# Side-chain swaps in a nanobody against a Streptomyces DUF317 protein

A tryptophan lay on a strand at this site of a Streptomyces DUF317 domain-containing protein, amid tyrosines, aliphatic side chains and acidic residues. All structures and binding outcomes described here were computed rather than measured.

Target sequence: MPSLDLPTTATAAEIITAALAERDITAEFMDEPLIGAGTNTWLDISSDQTATDVDYSRPYVSLYVYTEQTDDASVDRPIESRFDSWRVVVGDGTGRERLAFTAPAPEVDPVVEYIANWLTAPQN

Starting nanobody: QVQLVESGGGLVQAGGSLRLSCAASGRTVSDLNMGWFRQAQGKEREFVATINPILGITYYTNSVKGRFTISRDDATNTVYLQMNSLKPEDTAIYYCAARESVGPRGLTSPDFYDYWGQGTQVTVSS

Folding the sequences together gives this model.
Amino acid sequence: MPSLDLPTTATAAEIITAALAERDITAEFMDEPLIGAGTNTWLDISSDQTATDVDYSRPYVSLYVYTEQTDDASVDRPIESRFDSWRVVVGDGTGRERLAFTAPAPEVDPVVEYIANWLTAPQN
Amino acid sequence: QVQLVESGGGLVQAGGSLRLSCAASGRTVSDLNMGWFRQAQGKEREFVATINPILGITYYTNSVKGRFTISRDDATNTVYLQMNSLKPEDTAIYYCAARESVGPRGLTSPDFYDYWGQGTQVTVSS
């Protein structure tokens, strides 16, 4: 049986939202039905941390776990494998996105640090 | 500017196979999230399959899973949809589509795809 560092009942979203909250960073849980394919889940983080909803016309982060076993993107499940990875996608507000950062799924702190630095970067 | 041209549609009996091709120009298929959608007469366009260059993975709608395979050939800049064990309910116009976005939002939504082919008819008879 693999040894996990995380509680078996906590979802990826619960774990990283708690870690982000320690840095006063608010994330919004998002889900989207994949027609005939289940539900796609992720977290959105607005560059405007005072906003109540993500505005995709402004910079944002979309954060999720890639799960090798199910070959999908989610945050609504526990991290099942140390081979799963966090994926940090940055949207620039113009409809363009890029994969900006990845880390092994057990490594929550590097992800939180990346997002914190991204939020404090100079406005360019 | 991206142009997509589908081919390989036609009439086939139930249980048969077809391979659809989508030739792309203007951009490399490995740089775009590529997908197949289909539209049956009187119905909305629906998601069939996608291949995501960032994730390196494929997604399929449940009704085609195990029967259809999306793939790409970077040397010919072409995306394929191999359709096996075809059923009459697979009858539709099949569209190749591409999107710039690499994130999780809108993977199966036509509204999030930027480029579209003209479509190719697939008809499956009993």
């Amino acid at each position: 049986m693999p040894s996990l560092d995380l509680p078996t009942t906590a979802t990826a979203a619960e774990i990283i939202t708690a870690a982000l909250a320690e840095r006063d960073i608010t994330a919004e849980f998002m889900d989207e039905p994949l027609i005939g394919a289940g539900t796609n889940t992720w977290l959105d983080i607005s560059s405007d941390q005072t906003a109540t909803d993500v505005d995709y016309s402004r910079p944002y982060v979309s954060l999720y776990v890639y799960t090798e076993q199910t070959d999908d993107a989610s945050v609504d499940r526990p991290i099942e494998s140390r081979f799963d990875s966090w994926r940090v996608v940055v949207g620039d507000g113009t409809g363009r996105e890029r994969l900006a950062f990845t880390a092994p799924a057990p490594e929550v702190d590097p992800v939180v640090e990346y997002i914190a630095n991204w939020l404090t970067a100079p406005q360019n | 500017q991206v142009q997509l041209v589908e081919s390989g549609g036609g009439l086939v009996q139930a249980g048969g196979s077809l391979r659809l091709s989508c030739a792309a120009s203007g951009r490399t298929v490995s740089d775009l999230n590529m997908g197949w959608f289909r539209q049956a007469q009187g119905k909305e366009r629906e998601f069939v399959a996608t291949i995501n260059p960032i994730l390196g993975i494929t997604y399929y709608t449940n009704s085609v899973k195990g029967r259809f395979t999306i793939s790409r050939d970077d040397a010919t800049n072409t995306v394929y949809l191999q359709m096996n064990s075809l059923k009459p309910e697979d009858t539709a116009i099949y569209y190749c589509a591409a999107r710039e976005s690499v994130g999780p939002r809108g993977l199966t939504s036509p509204d999030f795809y930027d480029y579209w082919g003209q479509g190719t008819q697939v008809t499956v008879s009993s």

Residues were numbered sequentially, without an antibody numbering scheme. In the starting model, the binder's CDR3 loop reached target Glu32, Leu34, Trp42 and Glu97, while CDR2 met target Tyr64, Tyr66 and Asp71. Each design modified the running best, initially this nanobody.

## 1. Gly106 to Thr

The predicted effect of Gly106 to Thr on binding was a large loss. This CDR3 glycine had hydrogen-bonded to target Glu32 through its backbone, whereas the variant had no reliable pose. The loop may have needed glycine's compactness or unusual backbone angles.

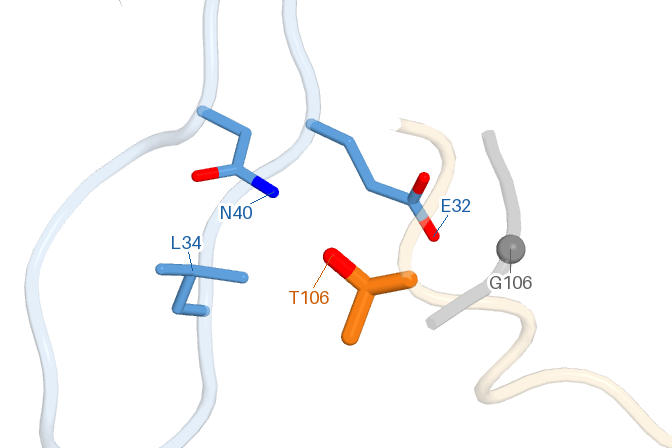
Gly106 to Thr near target Glu32, Leu34 and Asn40, with the old residue gray, the new orange and the target's residues blue. Each close-up shows one of several predicted models, with close polar atoms joined by dashes; only those that persist from model to model count as bonds in the text.

## 2. Thr108 to Val

Applied to this binder, Thr108 to Val was predicted to be highly detrimental. The CDR3 threonine had rested against target Leu34, and the variant could not be placed with confidence. Valine is similar in shape and suits a leucine neighbor, so the contacts left this unexplained.

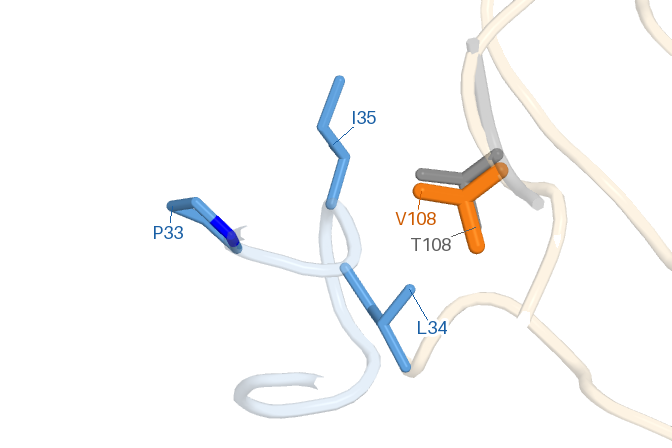
Thr108 to Val, overlaid on the earlier pose, near target Pro33, Leu34 and Ile35.

## 3. Arg105 to Ile and Gly106 to Tyr

Taking on Arg105 to Ile and Gly106 to Tyr was expected to cost the binder heavily. Arginine had lain against target Trp42 and Tyr56 and glycine had bonded to Glu32, but no dependable complex emerged afterward. Neither CDR3 swap could be blamed individually.

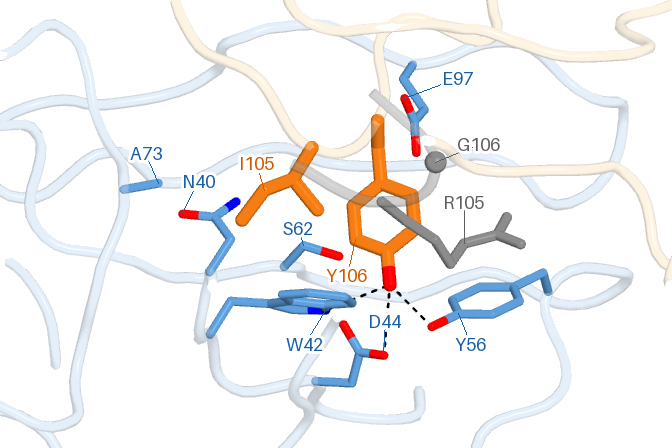
Arg105 to Ile and Gly106 to Tyr, with target residues including Asn40, Trp42 and Tyr56.

## 4. Ile54 to Trp

The modelled interaction suffered with Ile54 to Trp. This CDR2 isoleucine had only grazed target Leu99, and the variant's pose was uncertain. The bulky indole may have been hard to accommodate.

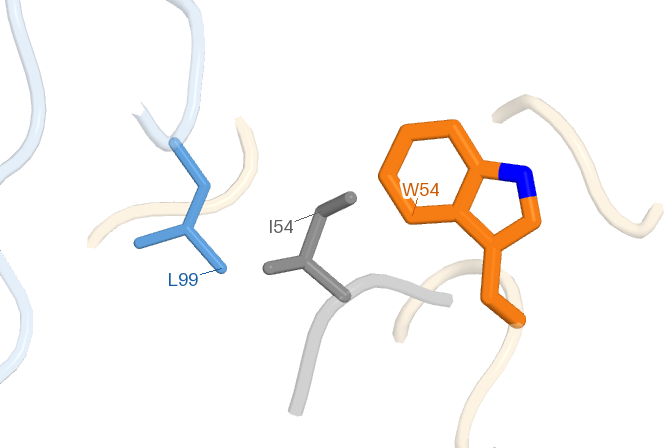
Ile54 to Trp, overlaid on the earlier pose, beside target Leu99.

## 5. Leu55 to Gly

In the Leu55 to Gly variant, predicted binding was roughly preserved. The CDR2 leucine had packed against target Tyr64, whereas glycine merely brushed Arg87, suggesting that the packing contributed little. The starting nanobody remained the running best.

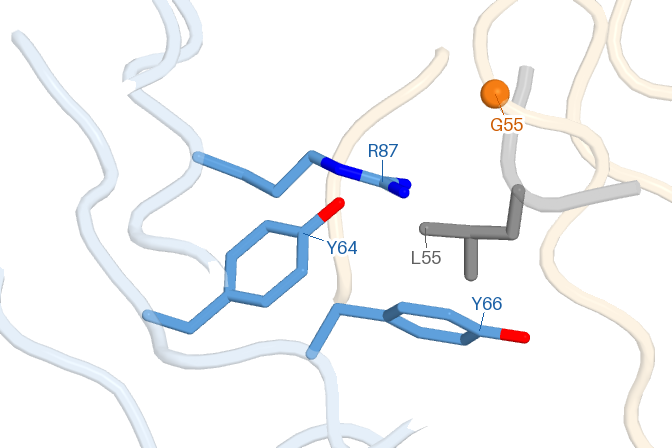
Leu55 to Gly near target Tyr64, Tyr66 and Arg87.

## 6. Gly103 to Pro

The computed verdict on Gly103 to Pro was a severe loss. The CDR3 glycine's backbone had hydrogen-bonded to target Glu97, and the variant lacked a credible pose. Proline has no amide hydrogen and restricts the backbone, either of which could have disturbed the loop.

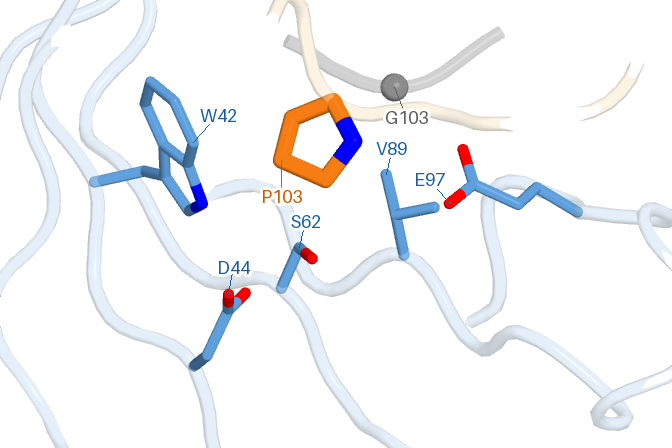
Gly103 to Pro near target Trp42, Val89 and Glu97.

## 7. Leu107 to Lys

Leu107 to Lys was predicted to benefit binding and entered the running best. The CDR3 leucine had skimmed target Glu32, Leu34 and Asn40. Lysine packed against Leu34, formed a salt bridge with Asp71 and hydrogen-bonded to its backbone, so its hydrocarbon stem and charged tip both appeared useful.

Binder Asn52 also gained packing and a hydrogen bond with target Asp71, and binder Ile57 reached Thr70. Binder Val102 lost its backbone bond to Glu97.

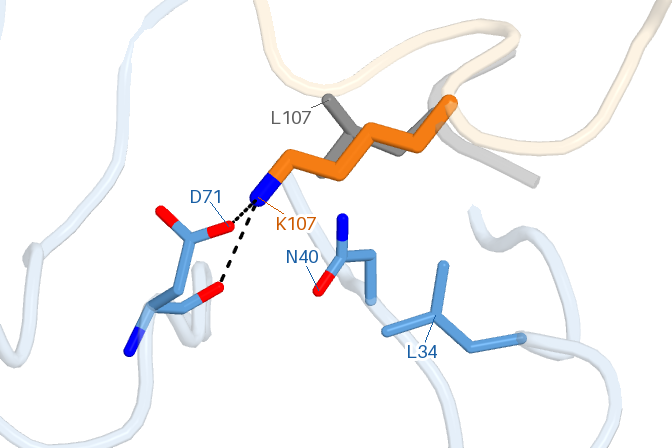
Leu107 to Lys with target Leu34, Asn40 and Asp71.

## 8. Ile54 to Pro and Thr108 to Met

Adopting Ile54 to Pro and Thr108 to Met brought a predicted improvement, and both were carried forward. Ile54 had by then no stable contact, whereas proline rested on target Glu68. Thr108 had only just reached target Ile35, whereas the longer, flexible methionine covered both Leu34 and Ile35. Neither swap could be credited alone.

Hydrogen bonds appeared from binder Tyr59 to target Asp71 and from the Lys107 backbone to target Glu32. Binder Asn52 stopped packing on Asp71, and binder Arg105 lost a salt bridge with Glu97.

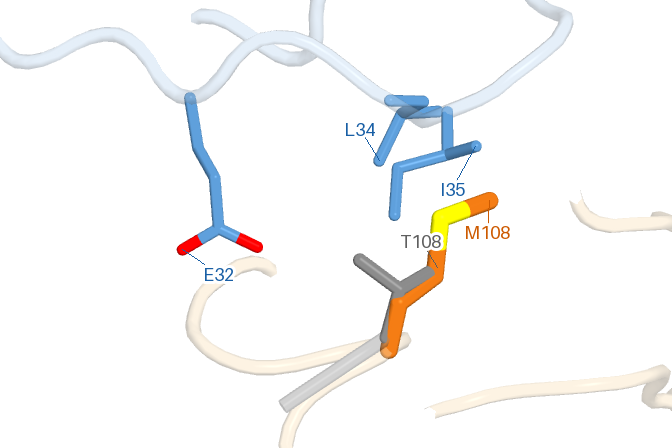
Thr108 to Met with target Glu32, Leu34 and Ile35.

## 9. Gly103 to Ala

The modelled interaction benefited from Gly103 to Ala, which joined the running best. Glycine's backbone bond to target Glu97 gave way to light contacts with Tyr64, Val89 and Glu97. Binder Ser101 gained packing on Glu97, and binder Pro104 traded packing on Ser62 for Asn40. A methyl group may have steadied the loop without proline's constraints.

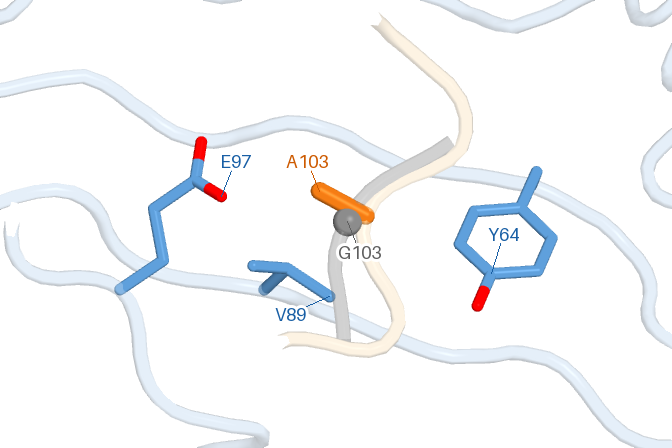
Gly103 to Ala with target Tyr64, Val89 and Glu97.

## 10. Arg105 to Met

In the Arg105 to Met variant, predicted binding was greatly weakened. Arginine had leaned on target Trp42 and Tyr56, and its replacement yielded no trustworthy pose. Methionine kept a long chain but lacked the flat, charged guanidinium, which probably suited these aromatic rings and their acidic surroundings.

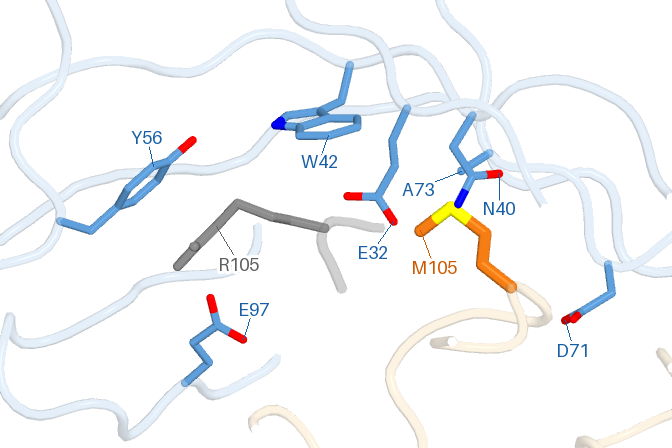
Arg105 to Met, overlaid on the earlier pose, near target Trp42, Tyr56 and Glu97.

## 11. Pro104 to Gly

The prediction for Pro104 to Gly was a steep loss. This CDR3 proline had nestled against target Asn40, Trp42 and Tyr64, with a backbone hydrogen bond to Asn40. The variant's placement was unresolved, plausibly because the ring had supplied both rigidity and a surface for aromatic packing.

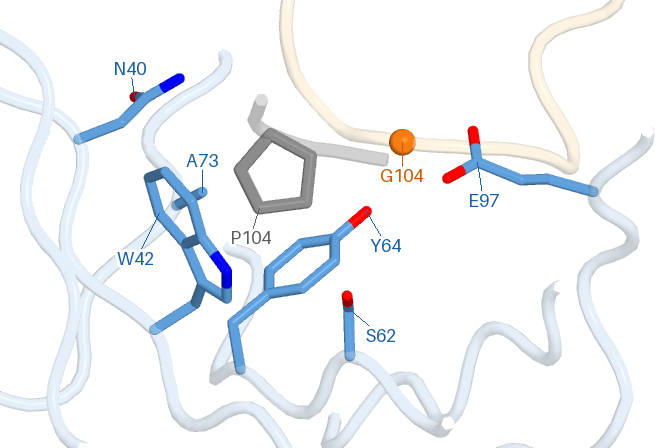
Pro104 to Gly, overlaid on the earlier pose, near target Asn40, Trp42 and Tyr64.

## 12. Ala103 to Val

Ala103 to Val was predicted to be detrimental. Valine packed on target Glu97, which alanine had touched lightly, but binder Ser101 lost its packing and hydrogen bond there, and binder Lys65 lost its bond to the Gly36 backbone. New contacts with target Tyr60, Ser62 and Val89 evidently did not compensate. The branched side chain may have displaced the loop.

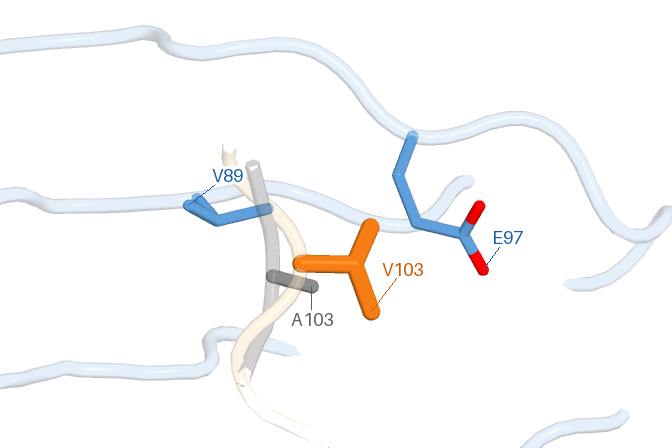
Ala103 to Val with target Val89 and Glu97.

## 13. Pro54 to Lys

With Pro54 to Lys, the expected result was essentially unchanged binding, and proline was retained. Despite its complementary charge, lysine only brushed target Glu68, where proline had packed. Binder Asn52 regained packing on target Asp71, while binder Tyr59 and Lys107 lost their bonds to its backbone.

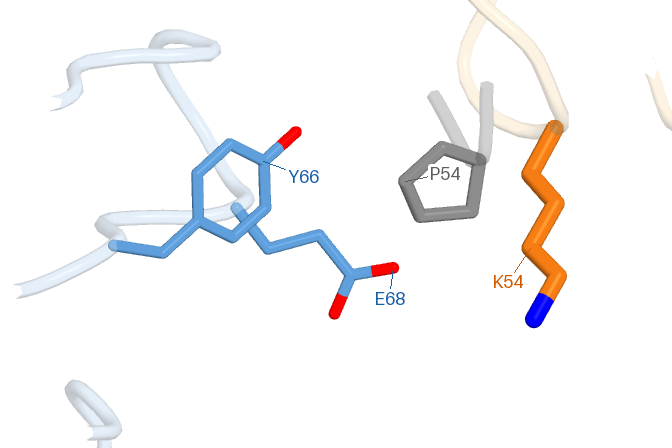
Pro54 to Lys near target Tyr66 and Glu68.

## 14. Pro54 to Val and Arg105 to Gly

The computed interaction suffered badly with Pro54 to Val and Arg105 to Gly. Proline had contacted target Glu68 and arginine Trp42 and Tyr56, and no convincing pose remained. The earlier single swaps made arginine's removal the likelier cause, although this pair could not establish that.

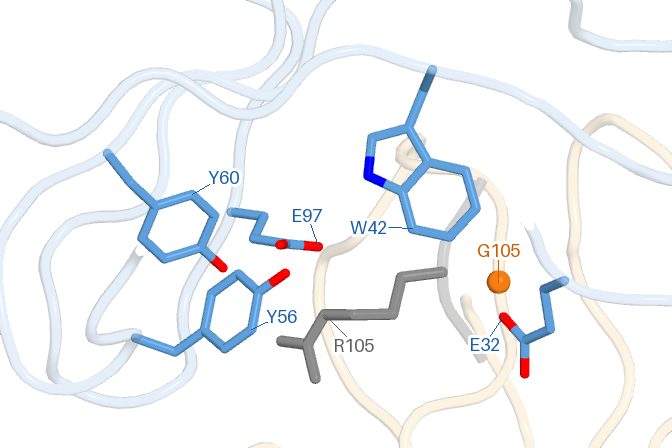
Arg105 to Gly near target Trp42, Tyr56 and Glu97.

## 15. Ile57 to Gly

In the Ile57 to Gly variant, the predicted interaction was sharply weakened. The CDR2 isoleucine had packed against target Thr70 and Asp71, and the variant could not be reliably positioned. Its bulk presumably helped seat CDR2 on this stretch of the target.

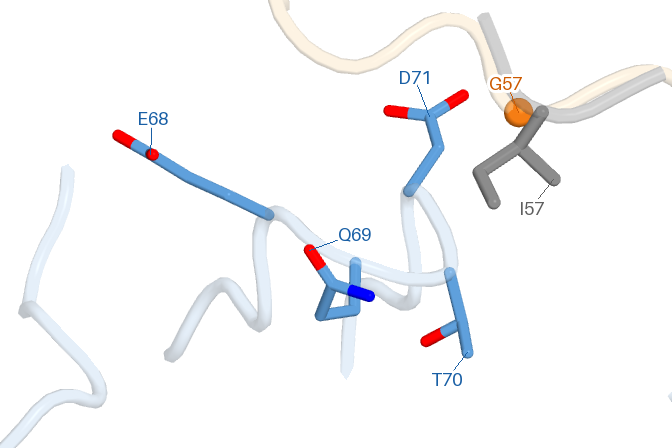
Ile57 to Gly near target Glu68, Gln69, Thr70 and Asp71.

## 16. Leu55 to Asp

The modelled outcome of Leu55 to Asp was a major loss. Leucine now packed against target Glu68, and aspartate placed a second negative charge beside it. Since glycine had been tolerated in the starting design, repulsion seemed a likelier cause than lost packing.

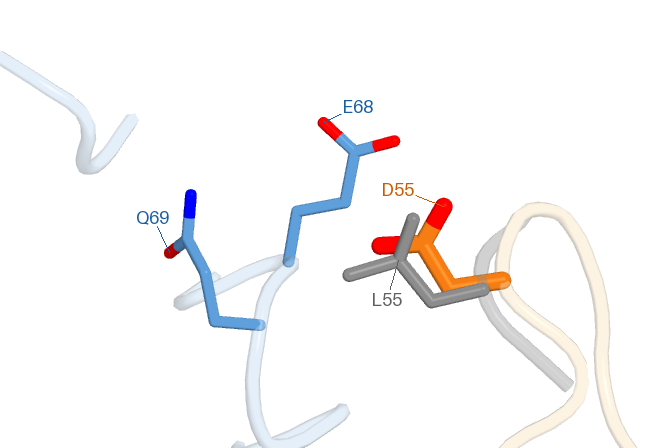
Leu55 to Asp beside target Glu68 and Gln69.

## 17. Pro104 to Thr

Pro104 to Thr was predicted to be very damaging. Proline's fit against target Asn40, Trp42 and Tyr64 gave way to an uncertain pose. Threonine, though comparable in size, fared like glycine, which suggested that the ring itself mattered.

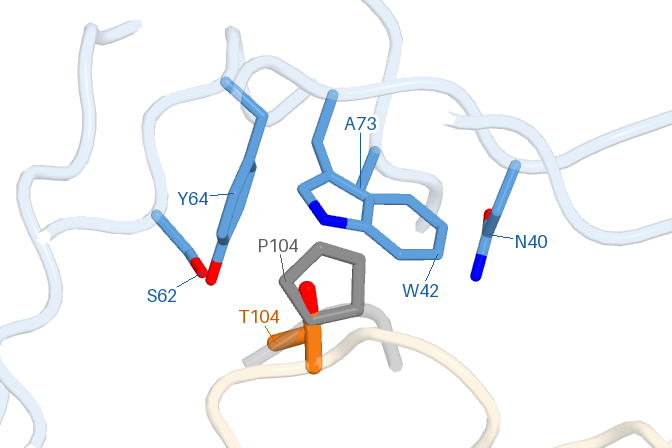
Pro104 to Thr near target Asn40, Trp42 and Tyr64.

## The final design and the target's preferences

The best design overall was design 9, carrying Ile54 to Pro, Gly103 to Ala, Leu107 to Lys and Thr108 to Met. Its interface was modelled with confidence, and its predicted binding far exceeded that of the start.

Final nanobody: QVQLVESGGGLVQAGGSLRLSCAASGRTVSDLNMGWFRQAQGKEREFVATINPPLGITYYTNSVKGRFTISRDDATNTVYLQMNSLKPEDTAIYYCAARESVAPRGKMSPDFYDYWGQGTQVTVSS

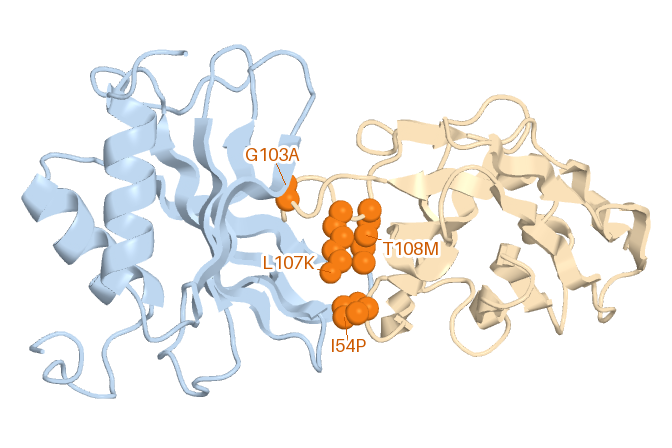
The final complex, with the target pale blue, the binder pale orange and side chains differing from the start as orange spheres.

The predictions favored an interface carried by CDR3, with proline at binder position 104 and arginine at 105 against the aromatic patch around target Trp42. Glycine suited position 106, where the backbone met target Glu32, and alanine was the best fit tried at 103. Lysine at 107 complemented target Asp71, and methionine at 108 matched Leu34 and Ile35, though it was tested only in a pair. In CDR2, position 57 called for a packing side chain such as isoleucine, while 54 and 55 were more permissive.

The models argued against replacing binder Pro104, Arg105 or Gly106, and against proline or valine at 103, valine at 108, tryptophan at 54, glycine at 57, and an acidic residue at 55 facing target Glu68.